Side-chain choices in a minibinder for a phosphohistidine phosphatase

How can a small helical protein cover a surface where exposed aromatic rings lie among acidic and basic side chains? This site on the phosphohistidine phosphatase of Pseudoalteromonas luteoviolacea, built largely from loops, poses that problem to a 66-residue minibinder.

Target sequence: MKTLRLVRHAKSSWKDSSLDDFDRPLKPKGIARAGKLAATLGPLPDTQIVTSPAKRAIDTAKILHRGFAPKNDLLRCDALYTFDPESLIDAIMQCDECFNDICIVAHNPAITAVVNLLGAPNLNNVVTCGYVELSLNAYSWEQATTKKMNYIRHLFLD

Starting binder sequence: MIEDLTPEERRLFYKFGDLYKKYSRSPNVHHTAKEAMRQALAQLVEEDGVGHLAGKFEQLYNFYID

In silico complex, binder last:
Amino acid sequence: MKTLRLVRHAKSSWKDSSLDDFDRPLKPKGIARAGKLAATLGPLPDTQIVTSPAKRAIDTAKILHRGFAPKNDLLRCDALYTFDPESLIDAIMQCDECFNDICIVAHNPAITAVVNLLGAPNLNNVVTCGYVELSLNAYSWEQATTKKMNYIRHLFLD
Amino acid sequence: MIEDLTPEERRLFYKFGDLYKKYSRSPNVHHTAKEAMRQALAQLVEEDGVGHLAGKFEQLYNFYID
């Protein structure tokens, strides 16, 4: 039994119009919301957090890491800096089988499309700092798109 | 919203997102986020002939690619 946790990064800032997209930071409200999400989900010592390297995603992941207090260090994955659902699905399917609980921090619109593909109840939008939990009753993450993937819940703090 | 797009329009919007990523991390040319978005739209319009979708895609970008 594997657990997949998908998180859209927290609210980012457009205040500095000179920044490229990769470097845009979180807003203070986004930082607070990520802290609240981490506190609500509680400690998750066995989760492996894997994040897009974009600043807004890494900073969200660091806040989650502080609150989840996992045994493992946070991992960066360049493939997660994508807006394409096929690329995000591929990244999920490529996850190492030794990880049985994975928390991915990534981007829309890919997150919304992927959670619905994997069995969520046709969500219109995964909001910033939105959390979706699924379970995979399989040995390999390569089976993520099969009937063995099941939606568990979502949590959108507002 | 993405659910209002046809399957082909949705595929093109995802292609637009990949072009945006390409321009957002170009090693040779720095683009601000807005410049990267406009370059991605311009390339999509040129390659796929979808000038009529440009406004809609910019609106969806502003909503989703936050």

All structures and outcomes here are computed rather than measured, so real binding may differ. Each candidate carries one or two replacements and is compared with its parent, the incumbent, which is the best design so far.

1. What is the expected affinity change for E3V? A decrease. The binder's Glu3, in the N-terminal loop, only grazes target Asn124, and with valine there the binder cannot be placed confidently. A branched hydrocarbon may be a poor neighbour for that polar amide. The starting design remains the incumbent.

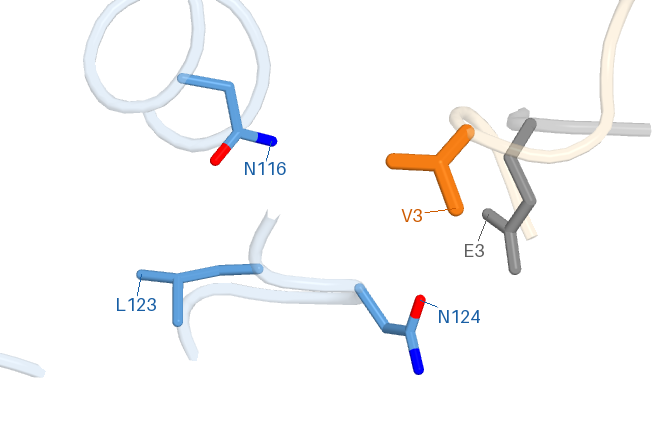
E3V is shown with the old side chain in gray, the new one in orange, and target Asn116, Leu123 and Asn124 in blue. These views use one predicted model apiece and draw its polar contacts as dashes; the description keeps to bonds found in a majority of the models.

2. Would you expect F13H with A33F to help this binder engage the target? No, the pair is predicted to hinder engagement. Binder Phe13 rests on target Pro109, while binder Ala33 fits against target Trp14 and Asp21 and shares a backbone hydrogen bond with Leu19. No reliable complex emerges. Added polarity at 13 or crowding at 33 could be responsible.

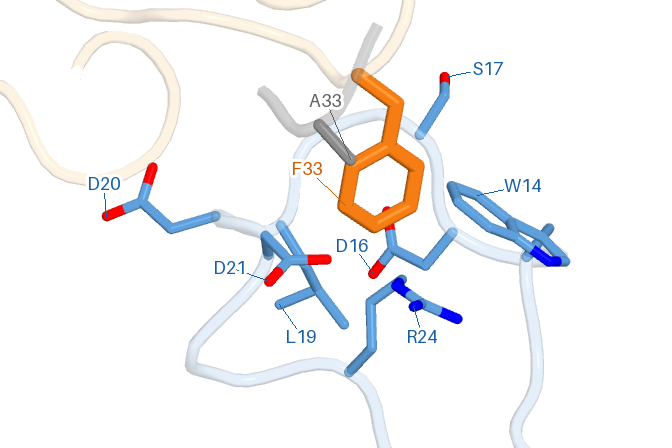
A33F is shown with target Trp14, Asp16, Ser17, Leu19, Asp20, Asp21 and Arg24.

3. M1L: keep or toss, binding-wise? Toss; predicted binding worsens. The binder's Met1 has no consistent partner on the target, and the leucine candidate's placement is uncertain. The contacts do not explain this result.

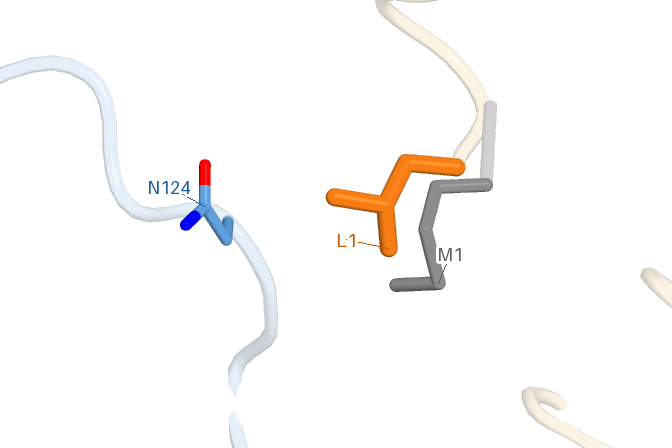
M1L is shown with target Asn124.

4. How is affinity expected to change with Y20R and I65L? It falls. Binder Tyr20, in helix 1, hydrogen-bonds to target Asp21, and both it and binder Ile65 lie against target Phe83. The candidate has no dependable binding geometry. Either replacement might spoil the fit around that phenyl ring.

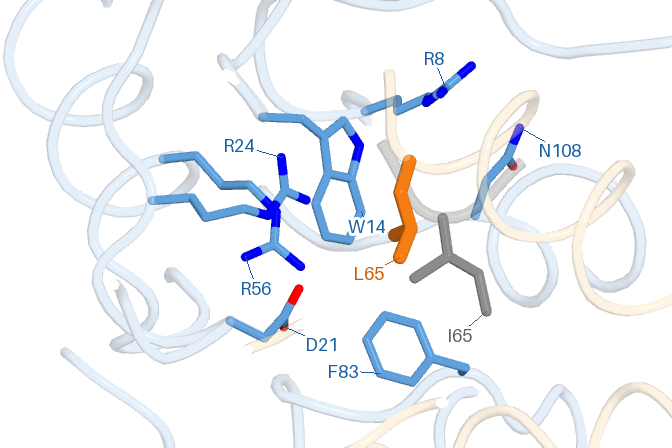
I65L is shown with target Arg8, Trp14, Asp21, Arg24, Arg56, Phe83 and Asn108.

5. Should F63Y with I65Q help the binder engage? No, modelled engagement weakens, and the docking becomes doubtful. In the incumbent's helix 3, Phe63 meets target Asn125 and Ile65 meets target Phe83. Both replacements add polarity to packing side chains, a plausible cost that cannot be assigned to either alone.

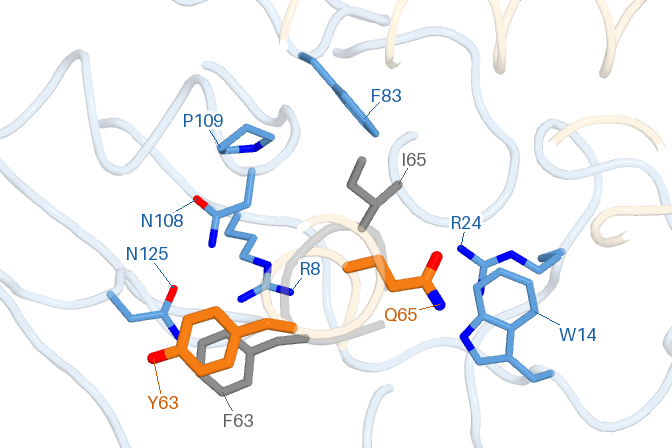
I65Q and F63Y are shown with target Arg8, Trp14, Arg24, Phe83, Asn108, Pro109 and Asn125.

6. S24A: keep or toss? Toss; computed binding worsens. The binder's Ser24, in helix 1, brushes target Asp20, Asp21, Phe22 and Tyr81. Its hydroxyl may suit this partly acidic setting, but the alanine candidate gives no trustworthy structure against which to check that idea.

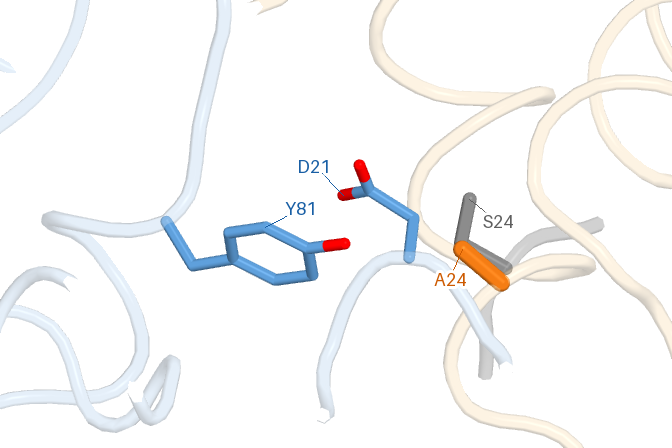
S24A is shown with target Asp21 and Tyr81.

7. What affinity change is expected from Q43E with D66Q? A decrease. Binder Gln43, in helix 2, makes no lasting target contact. The binder's terminal Asp66 forms a salt bridge with target Lys11 and hydrogen bonds with His9, Ser12 and Arg56. With the candidate's placement unresolved, the two charge changes cannot be disentangled. The starting design still stands.

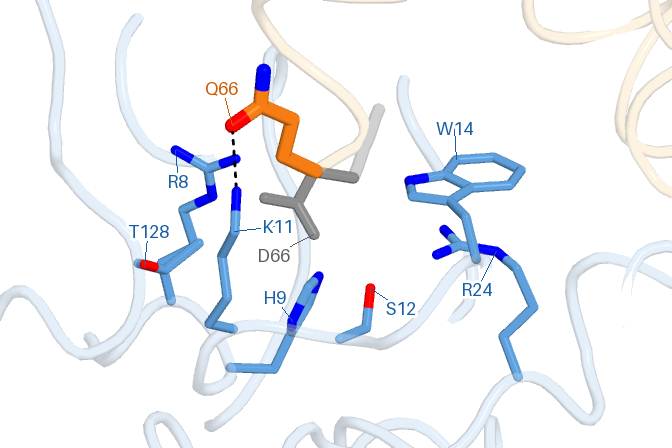
D66Q is shown with target Arg8, His9, Lys11, Ser12, Trp14, Arg24 and Thr128.

8. Would you expect D18R to help engagement? Yes, it is predicted to help greatly. Binder Asp18, in helix 1, holds a negative charge near target Asp84. Arginine instead lies against that aspartate and forms a salt bridge, so turning repulsion into attraction probably explains the gain. Elsewhere, binder Tyr61 gains contact with target Pro109, and binder Ile65 reaches target Trp14 while its backbone hydrogen-bonds to Arg24. Binder Asp66 loses its backbone bond to target His9 and its side-chain bonds to Ser12. This candidate becomes the incumbent.

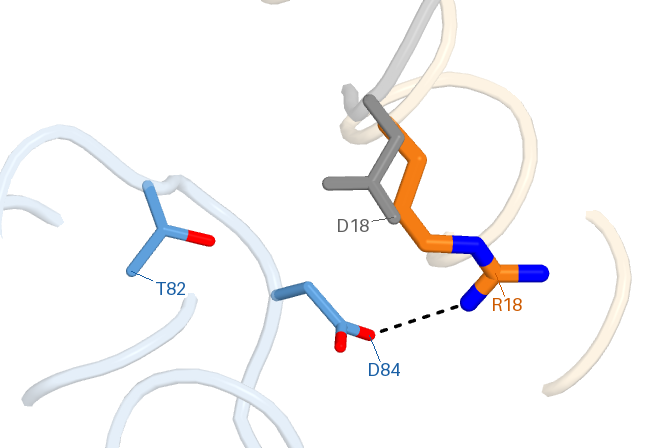
D18R is shown with target Thr82 and Asp84.

9. F63Q: keep or toss, binding-wise? Toss; predicted binding worsens sharply. The binder's Phe63 leans on target Asn125, whereas Gln63 gives up that contact and makes a backbone hydrogen bond to target Arg8. The new bond apparently cannot make up for the ring's broad packing surface.

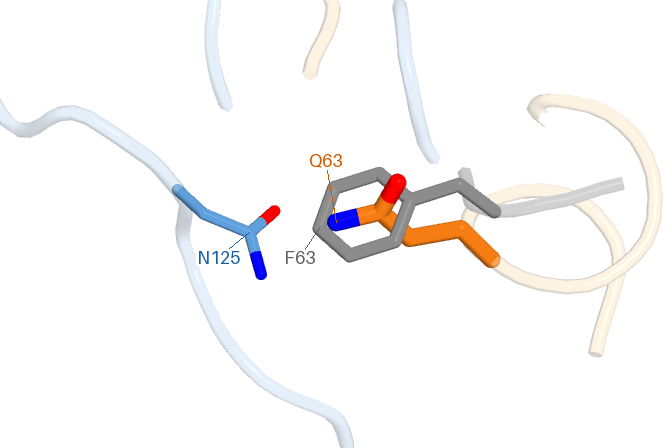
F63Q is shown with target Asn125.

10. What is the expected affinity change for Y20N? A large decrease, with no credible bound arrangement. Binder Tyr20 both hydrogen-bonds to target Asp21 and presses against Asp21 and Phe83. Asparagine can form hydrogen bonds too, but is probably too short to span these partners.

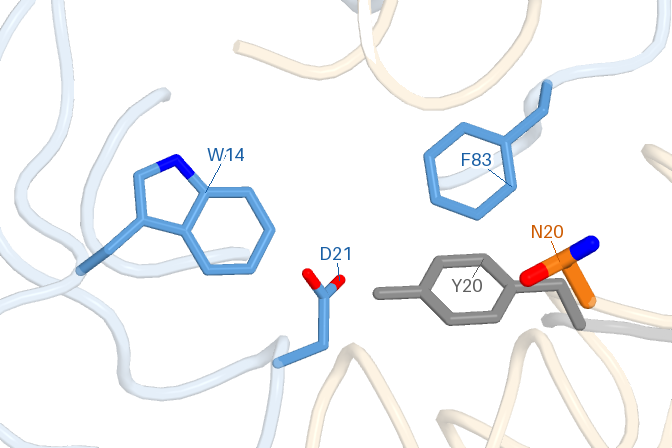
Y20N is shown with target Trp14, Asp21 and Phe83.

11. Would A33E help the binder engage? No, it is predicted to hinder engagement severely. Binder Ala33, in helix 2, nestles against target Trp14 and Asp21, with its backbone bonded to that of Leu19. Glutamate would bring bulk and negative charge beside Asp21, although the candidate's geometry is too uncertain to confirm a clash.

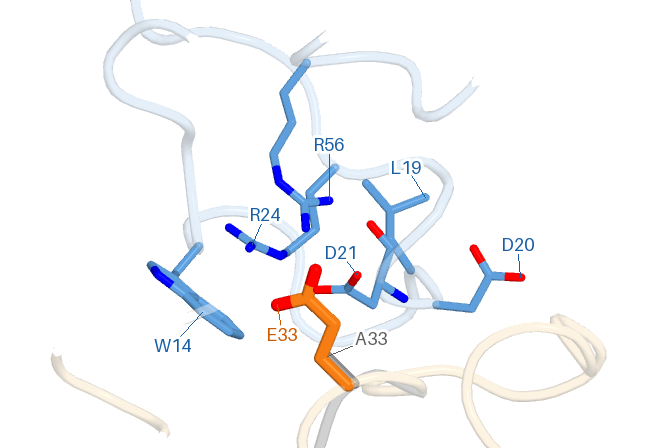
A33E, laid onto the incumbent's pose, is shown with target Trp14, Leu19, Asp20, Asp21, Arg24 and Arg56.

12. A33K with I65R: keep or toss? Toss; modelled binding is far worse, and no convincing complex forms. Lysine may be too large for the space binder Ala33 occupies, despite the nearby target Asp21. Arginine puts a charge where binder Ile65 touches the rings of target Trp14 and Phe83. Either could do the damage.

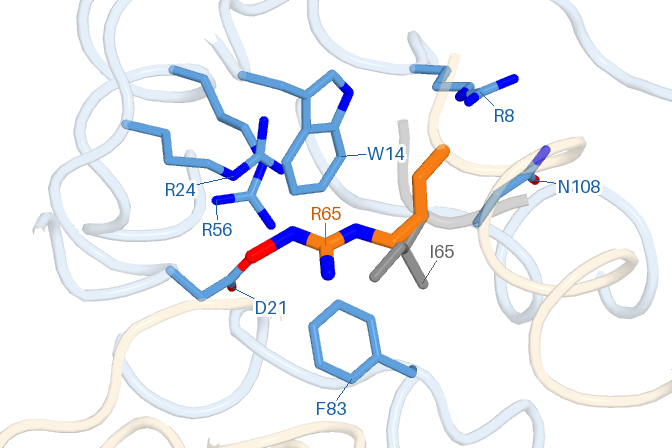
I65R is shown with target Arg8, Trp14, Asp21, Arg24, Arg56, Phe83 and Asn108.

13. How is affinity expected to respond to H31K with T32L? It drops steeply. In the binder loop before helix 2, His31 skims target Asp20 and Thr32 sits against target Ser18. The candidate cannot be positioned reliably. The pair may disturb the loop leading into binder Ala33, but these modest contacts do not explain so large a loss.

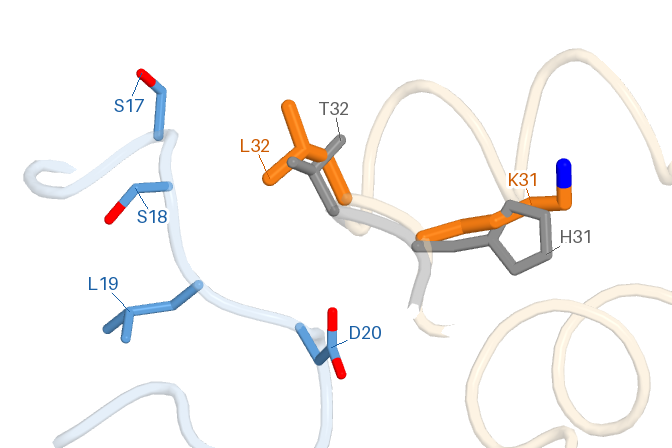
T32L and H31K are shown with target Ser17, Ser18, Leu19 and Asp20.

14. Would you expect T32N to help engagement? No, it is predicted to hinder it. Binder Asn32 touches target Ser18 just as threonine does, so the contacts offer no explanation. Threonine's branched shape may support the loop better.

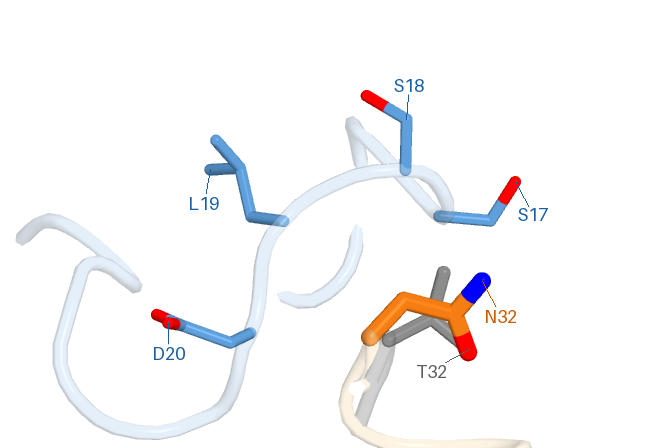
T32N is shown with target Ser17, Ser18, Leu19 and Asp20.

15. Y20Q: keep or toss, binding-wise? Toss; computed binding is much worse, with no settled placement. Glutamine reaches farther than asparagine, yet also fails to stand in for binder Tyr20 against target Asp21 and Phe83. This suggests that an amide cannot replace the combination of ring and hydroxyl. The D18R design remains the incumbent.

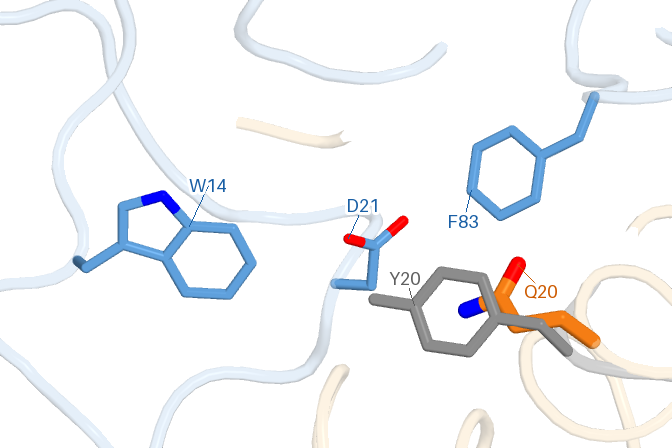
Y20Q is shown with target Trp14, Asp21 and Phe83.

16. What is the expected affinity change for E3N with D66Q? An increase. Where binder Glu3 hardly meets target Asn124, Asn3 hydrogen-bonds to it and to the backbone of target Leu123. Binder Gln66 trades aspartate's salt bridge with target Lys11 for a hydrogen bond, loses a bond to target Trp14, and pairs backbone to backbone with target Ser12. Binder Ile2 also settles against target Thr112 and Ala113, and binder Tyr64 bonds to the backbone of target Asn124. Better anchoring of the N-terminus may contribute, but neither replacement is tested alone. Both pass into the new incumbent.

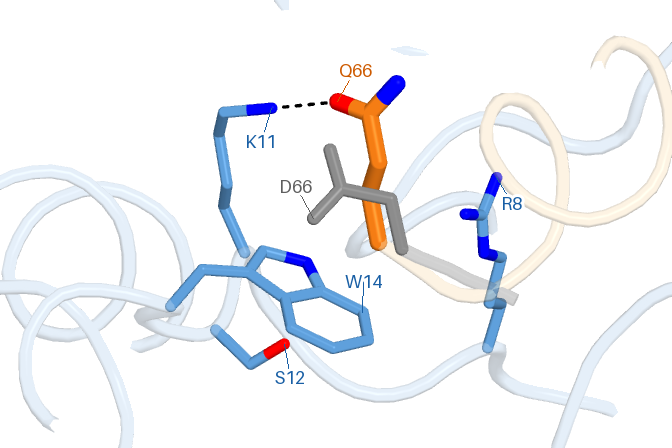
D66Q is shown with target Arg8, Lys11, Ser12 and Trp14.

17. Would you expect Y61F to help this binder engage the target? Yes, predicted engagement improves. In the binder's helix 3, either ring lies against target Phe83 and Pro109, so no new contact accounts for the gain. These nonpolar neighbours may simply prefer a ring without a hydroxyl, which is costly to shield from water. The replacement is kept.

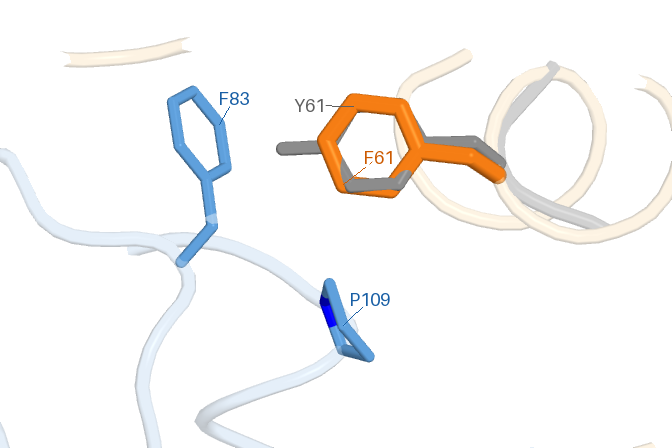
Y61F is shown with target Phe83 and Pro109.

The best design overall carries E3N, D18R, Y61F and D66Q. Its interface is modelled with confidence, and its predicted binding is far better than that of the start.

Final binder sequence: MINDLTPEERRLFYKFGRLYKKYSRSPNVHHTAKEAMRQALAQLVEEDGVGHLAGKFEQLFNFYIQ

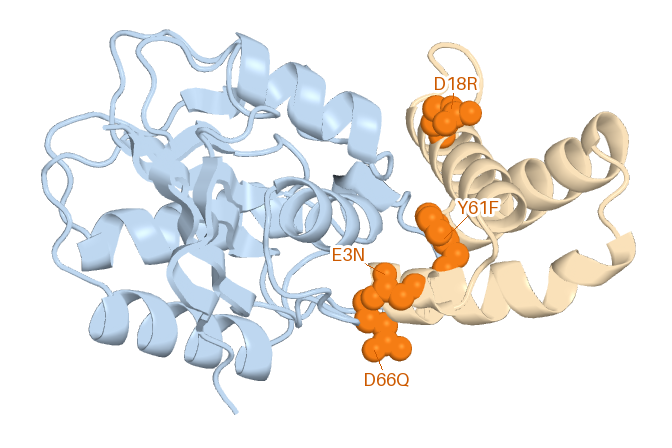
The final complex is shown with the target in pale blue, the binder in pale orange, and the side chains that differ from the start as orange spheres.

What, then, does this target want from a binder? The predictions favor a positive side chain at binder position 18, opposite target Asp84, where arginine gives the clearest gain. Around target Phe83 they favor rings and hydrocarbon: binder Tyr20, whose hydroxyl also serves target Asp21, along with binder Phe61 and, on evidence from paired replacements only, Ile65. Binder position 63 does best with phenylalanine against target Asn125.

Beside the target loop running from Trp14 to Asp21, the predictions favor threonine at binder position 32 and a small alanine at 33. Near the binder's ends they favor the neutral amides Asn3 and Gln66, taken together. They argue against placing an acid next to target Asp84 or Asp21, enlarging binder Ala33, or exchanging the rings at binder positions 20 and 63 for amides.